A phenylalanine on a helix of the target, a thiamine phosphate synthase/TenI domain-containing protein from Gammaproteobacteria, sits among hydrophobic side chains from the helix and sheet of a 65-residue minibinder.

Target sequence: MLGRQAIIGATCHSQLPLAEQAAKEGASYVAFGRFFNSTTKPGAPAASLELLDQARASLHLPICVIGGITLDNAAPLVNHGADLLAVVHGLFGAESAEEVTRRARAFNALFNS

Starting binder: MSIRELFIYVARRLGGDNYEELPSDDPNEVRVRVITFDLFVMRMSARRNPDGSLDLTVIIGPYRQ

The two are predicted to dock like this:
């Protein structure tokens, strides 16, 4: 899924038809977002758990989720079918490399349910 | 500590020597991929923009062969 070679991911926002088209065009995974802190983009609907349910039923590609993801809000995304988490501040907002490492392990543990 | 050094520090703590720096055509970009001891993949990428800001992306998921 995240191999050594360049993997082409398609950014699909909150639109399942974009993800379906990206799959037809050979994308290696599809990305939906933003799920949290969506008020920064007027007129665009936030990605939702219902979108993930629909995507899981329709697509056979890995699903990446993006946007405001933290340890406090990630579990429902994984439970609704996310295969990949794109996390920036929730991981590297930590104040030490040791805390970044601890958070990474905690994110990985979410997939063990 | 540089961003590259931070990525490698974190990668080594998560997966020992099972990490690699991925190639990039952009000299302002650093990309590191690690396979963790508990069989997850983490890909960390950073790119410095001309205005001095930093674009940072981290993708985490289960390792699948």
């Amino acid at each position: 899924m995240l191999g050594r070679q360049a993997i082409i991911g398609a950014t699909c926002h909150s639109q399942l038809p974009l993800a379906e088209q990206a799959a037809k065009e050979g994308a290696s995974y599809v990305a939906f977002g933003r799920f949290f802190n969506s008020t920064t983009k007027p007129g665009a609907p936030a990605a939702s758990l219902e979108l993930l349910d629909q995507a899981r039923a329709s697509l056979h590609l890995p699903i990446c989720v993006i946007g405001g993801i933290t340890l406090d809000n990630a579990a429902p995304l994984v439970n609704h079918g996310a295969d990949l988490l794109a996390v920036v501040h929730g991981l590297f907002g930590a104040e030490s490399a040791e805390e970044v490492t601890r958070r990474a392990r905690a994110f990985n543990a979410l997939f063990n349910s | 500590m540089s961003i590259r050094e931070l990525f490698i520090y974190v990668a080594r703590r998560l997966g020992g020597d099972n990490y690699e720096e991925l190639p990039s055509d952009d000299p302002n970009e650093v990309r590191v991929r690690v396979i963790t001891f508990d069989l997850f993949v983490m890909r960390m990428s950073a790119r410095r923009n001309p205005d001095g800001s930093l674009d940072l992306t981290v993708i985490i998921g289960p390792y699948r062969q």

That phenylalanine is target F92. Nearby, binder strand 4 pairs with a target strand through backbone hydrogen bonds to L85 and V87. All structures and binding changes here are computed by a model rather than measured. Each step mutates the working design, meaning the best binder so far, and is compared with it.

What effect does D38L+M42L have on affinity? Binder D38, in a loop, grazes target N108, while M42 on strand 3 rests against target A104.

Prediction: Affinity decreases sharply. The binder cannot be placed on the target with confidence, so the pair is set aside. Losing a polar group or branching a flexible side chain could each be responsible.

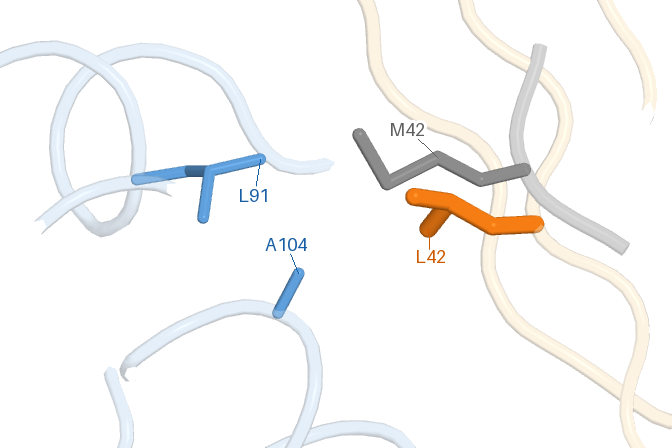
M42L beside target L91 and A104, with the old side chain gray, the new one orange and target residues blue. Throughout, dashed lines are the polar contacts of just the one model drawn; a bond that most other predictions lack is treated as absent in the text.

Can I order L14H without worrying about losing binding? L14, on the binder's helix 1, lies against target T101, A104 and R105.

Prediction: No, binding likely drops. No reliable bound arrangement emerges, and L14 stays. A polar ring probably fits this helical surface less well than leucine.

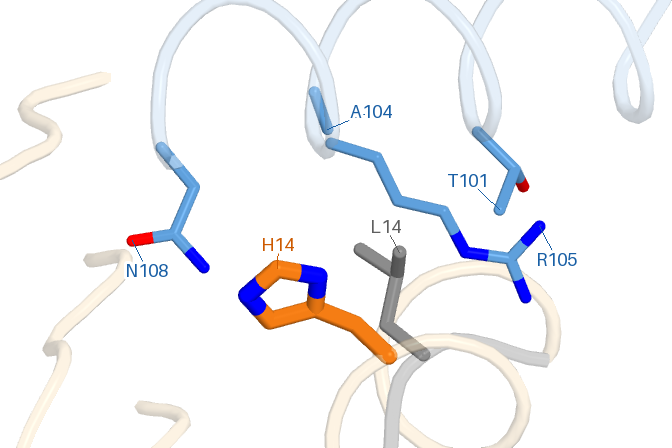
L14H with target T101, A104, R105 and N108.

Would V41M strengthen the binder's grip? V41, on strand 3, touches target L2.

Prediction: No, binding stays roughly where it was. Methionine meets the same leucine, so its extra length seems to add little. The working design keeps valine.

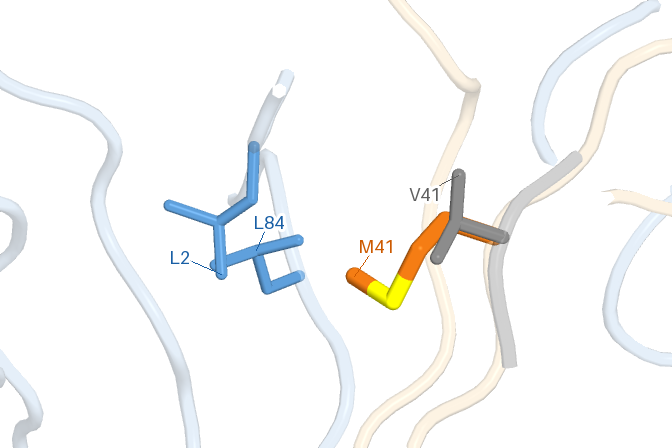
V41M near target L2 and L84.

Does T36S weaken or strengthen binding? T36, on strand 2, only brushes target N108.

Prediction: It weakens binding. The modelled complex becomes uncertain, and T36 stays. So light a contact hardly explains this, though threonine's branched side chain may help stabilize the strand.

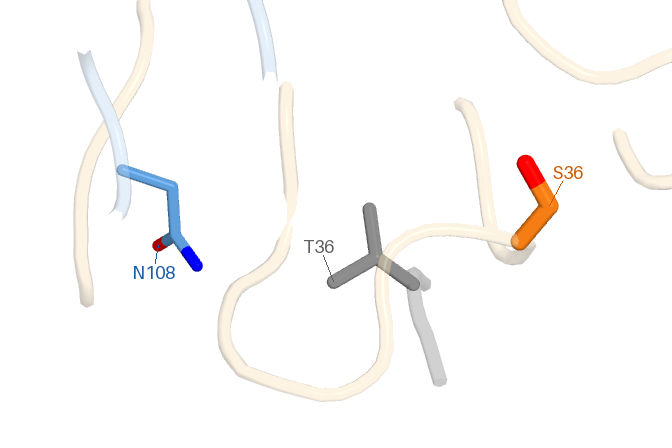
T36S next to target N108.

How does I59T+G61S affect affinity? On strand 4, I59 nestles against target L2, L84 and A86, and G61 skims target D83 and L84.

Prediction: Affinity falls steeply. The pair yields no dependable complex and is dropped. Both mutations add hydroxyl groups to the pairing strand, plausibly a poor match for its hydrophobic neighbors, but their effects cannot be separated.

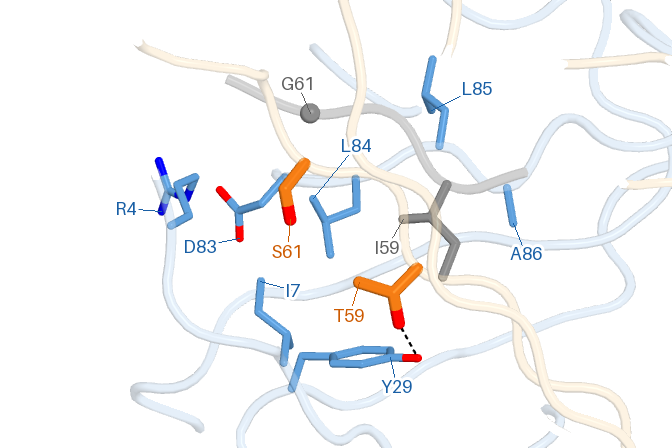
I59T+G61S with target residues including D83, L84, L85 and A86.

Can I order T57M without risking binding? T57, also on strand 4, makes only glancing contact with target V88.

Prediction: Yes, binding should improve. Methionine reaches across target I66, A86 and V88, probably covering a hydrophobic patch that threonine is too short to fill. T57M joins the working design.

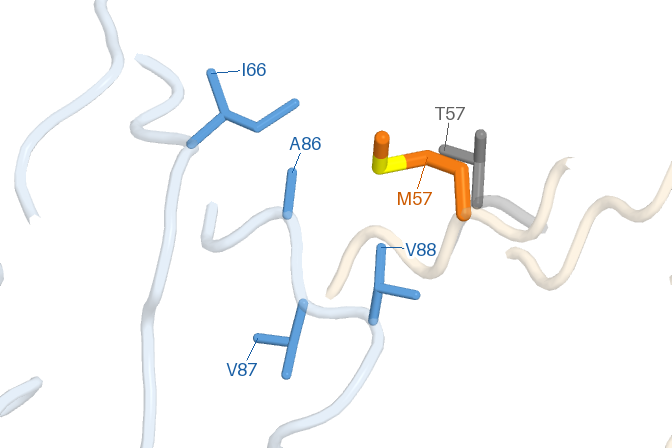
T57M with target I66, A86, V87 and V88.

Would M44L tighten the hold on the target? M44, on strand 3, leans on target F92.

Prediction: No, it greatly weakens the grip. The binder's placement becomes unreliable, so M44 remains. Branched leucine may be unable to adopt the shape methionine takes beside the ring.

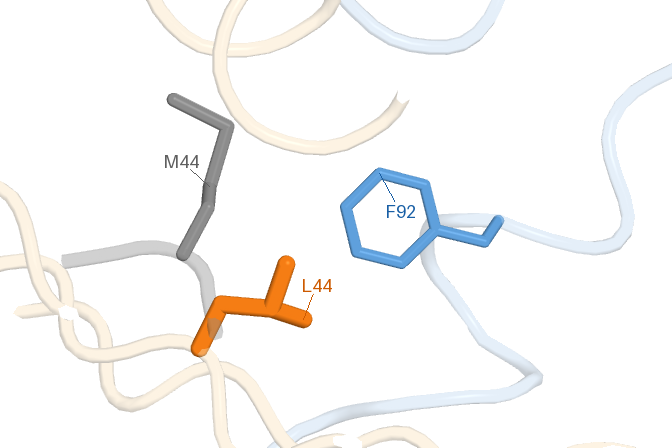
M44L beside target F92.

Does L56E weaken or strengthen binding? L56, on strand 4, sits against target V88 and F92.

Prediction: It weakens binding severely. No convincing complex forms in the model, and L56 is kept. Burying a carboxylate against nonpolar side chains would likely strip away its water without supplying a partner.

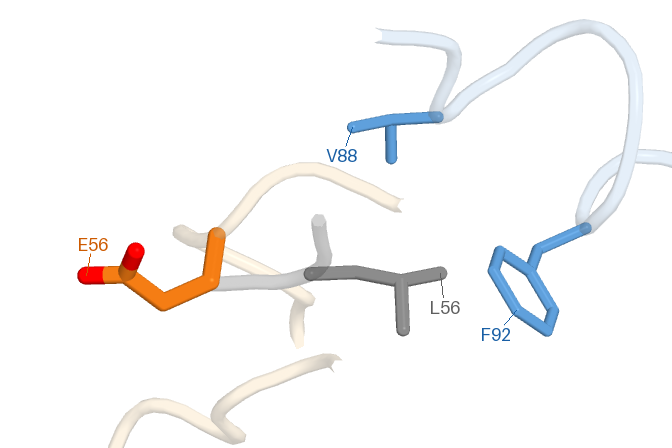
L56E with target V88 and F92.

What does F40N do to affinity? In the working design, F40 on strand 3 contacts target N108, F111 and N112.

Prediction: Affinity increases greatly. Asparagine hydrogen-bonds to both the backbone and side chain of target N108, suggesting that this helix end prefers a small polar partner. Elsewhere, binder M1 gains contact with target A97 and binder M42 with target N108, while binder L14 loses target T101 and binder M44 loses target F92. F40N is carried forward.

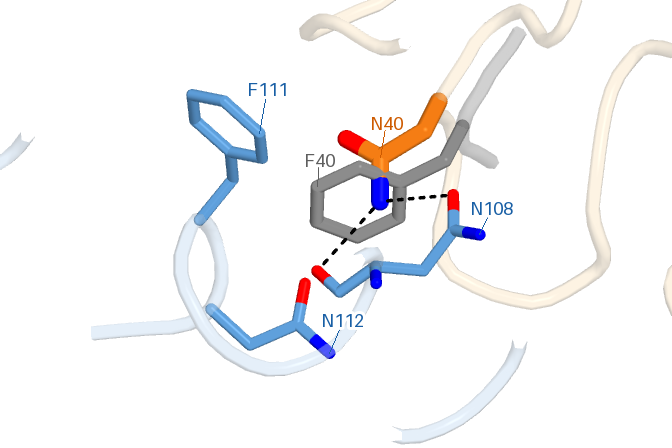
F40N with target N108, F111 and N112.

Can I order F7L and expect to keep binding? F7, on helix 1, presses against target F92.

Prediction: No, binding likely drops a long way. Leucine still meets F92, and binder T36 and D38 gain hydrogen bonds to target N108. However, binder I60 loses target F107, binder M42 loses target N108, and binder R64 loses its salt bridge to target D83. Removing the ring may shift how the whole binder sits, and F7 stays.

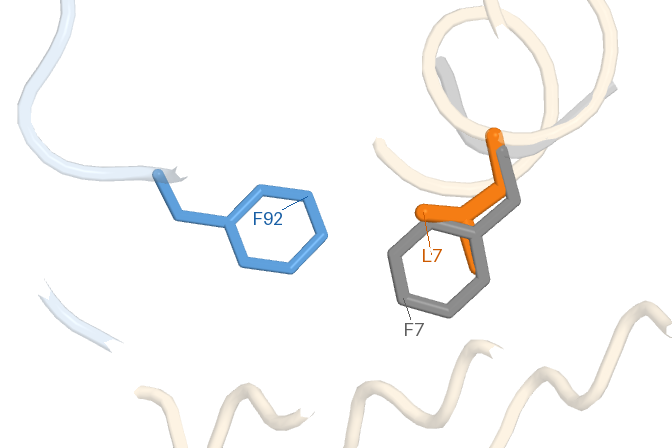
F7L beside target F92.

Would R64E strengthen the grip? R64, in a loop near the binder's end, forms that salt bridge with target D83.

Prediction: No, it weakens the grip. Glutamate finds no lasting partner, probably because D83 repels it. Binder N40 gains a hydrogen bond to target N112, while binder L14 slips off target R105. Arginine is retained.

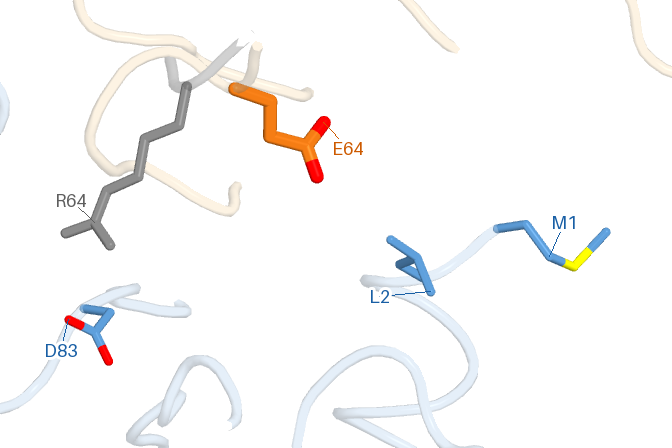
R64E near target M1, L2 and D83.

Does F7M weaken or strengthen binding? The mutation replaces the helix 1 ring that rests on target F92.

Prediction: It weakens binding. Methionine scarcely reaches F92, although binder I3 now touches it. Since leucine also falls short, position 7 appears to need aromatic shape as well as hydrophobicity, and it remains phenylalanine.

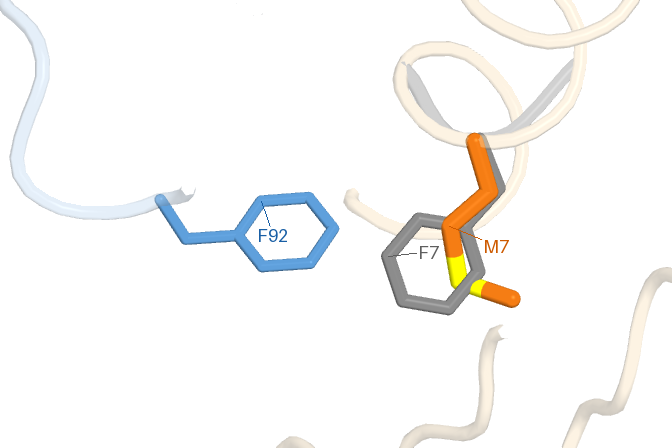
F7M beside target F92.

What effect does I60F have on affinity? I60, on strand 4, pairs its backbone with target L85 and touches target F107, N108 and F111.

Prediction: Affinity increases. Phenylalanine keeps those contacts and adds target V87 and A104, apparently filling the space between the target's strand and helix. Binder T36 and D38 gain hydrogen bonds to target N108 as binder N40 loses its bond to that side chain. Binder V10 and M42 lose their packing against target V100 and A104, respectively. I60F enters the working design.

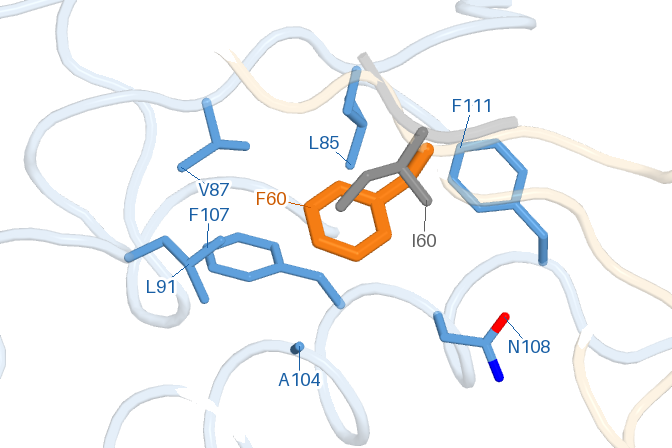
I60F among target L85, V87, L91, A104, F107, N108 and F111.

Can I order N40F without worrying about binding? N40 now touches target N108 and F111, and hydrogen-bonds to target N112 and the N108 backbone.

Prediction: No, binding likely drops sharply. The restored ring keeps only F111, and binder T36 and D38 also lose their hydrogen bonds to target N108. This suggests that N40 supports a wider polar network, and it stays.

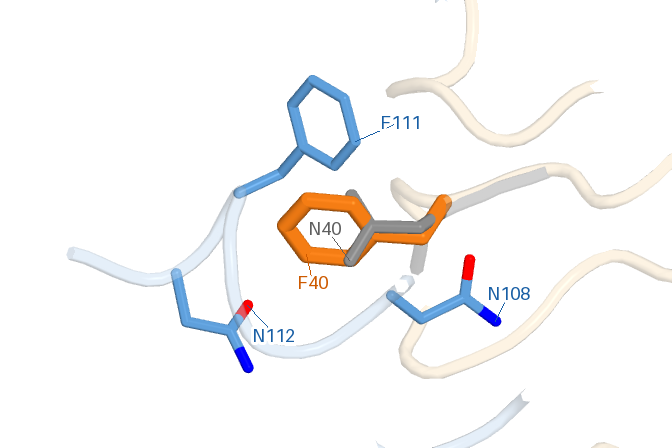
N40F with target N108, F111 and N112.

Would V10E strengthen the binder's hold? V10, on helix 1, now lightly touches target V100, T101 and A104.

Prediction: No, it weakens the hold greatly. Glutamate hydrogen-bonds to target T101, but binder L6 loses target F92, and binder L6 and Y9 both lose target A97. The longer, charged side chain may pry the helices apart, so valine remains.

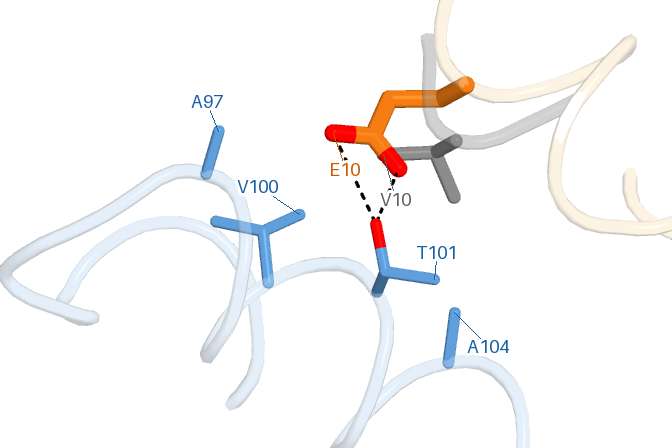
V10E with target A97, V100, T101 and A104.

Does V41E+V58A weaken or strengthen binding? By now, V41 on strand 3 has no stable target contact. V58, on strand 4, pairs its backbone with target V87 and touches target L91 and F92.

Prediction: It strengthens binding. Binder E41 has no steady partner either, while A58 keeps the backbone bond and F92 but gives up L91. Binder V10 regains target V100, and binder M44 regains target F92. A smaller residue at 58 might let the binder settle closer, but neither mutation can be credited alone. Both are carried forward.

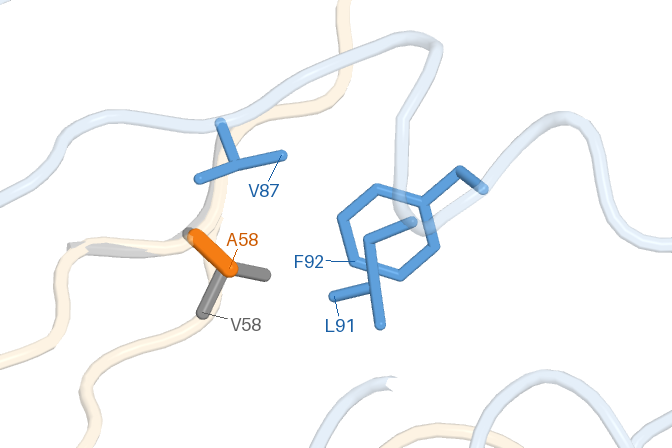
V58A with target V87, L91 and F92.

How does Y9I affect affinity? Y9, on helix 1, lies against target A97.

Prediction: There is no discernible effect. Isoleucine makes no persistent target contact, binder L6 loses target F92, and binder N40 gains packing against target N108. The tyrosine contact seems dispensable, but the working design is left unchanged.

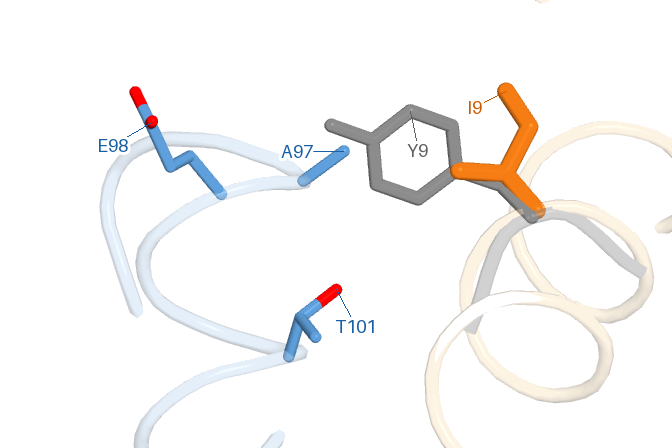
Y9I near target A97, E98 and T101.

The best design overall carries F40N+V41E+T57M+V58A+I60F. It is predicted to bind far better than the starting binder, with a confidently modelled interface.

Final binder: MSIRELFIYVARRLGGDNYEELPSDDPNEVRVRVITFDLNEMRMSARRNPDGSLDLMAIFGPYRQ

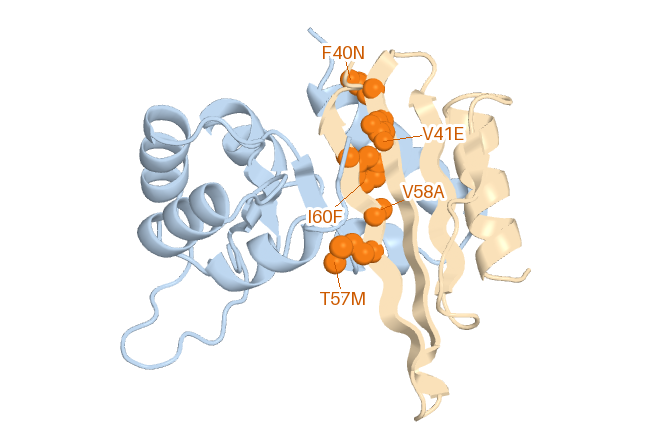
The final complex, with the target pale blue, the binder pale orange and side chains that differ from the start as orange spheres.

The predictions favor a binder whose strand 4 pairs with target V87 and L85 through positions 58 and 60. Along that strand, they favor leucine at 56, a long hydrophobic side chain at 57, an aromatic ring at 60 and probably a nonpolar residue at 59. Alanine at 58 is favored in company with glutamate at 41. Around target F92, binder F7 and M44 are preferred, and along the target helix, nonpolar binder V10 and L14. Near target N108 and N112 the preference turns polar, with binder N40 hydrogen-bonding alongside T36 and D38. Binder positions 9 and 41 appear more tolerant.

The predictions argue against negative charge at binder positions 10, 56 and 64, histidine at 14, serine at 36 and phenylalanine at 40. They also warn against treating hydrophobic side chains as interchangeable around target F92, where even leucine at binder position 7 or 44 is expected to cost much of the binding.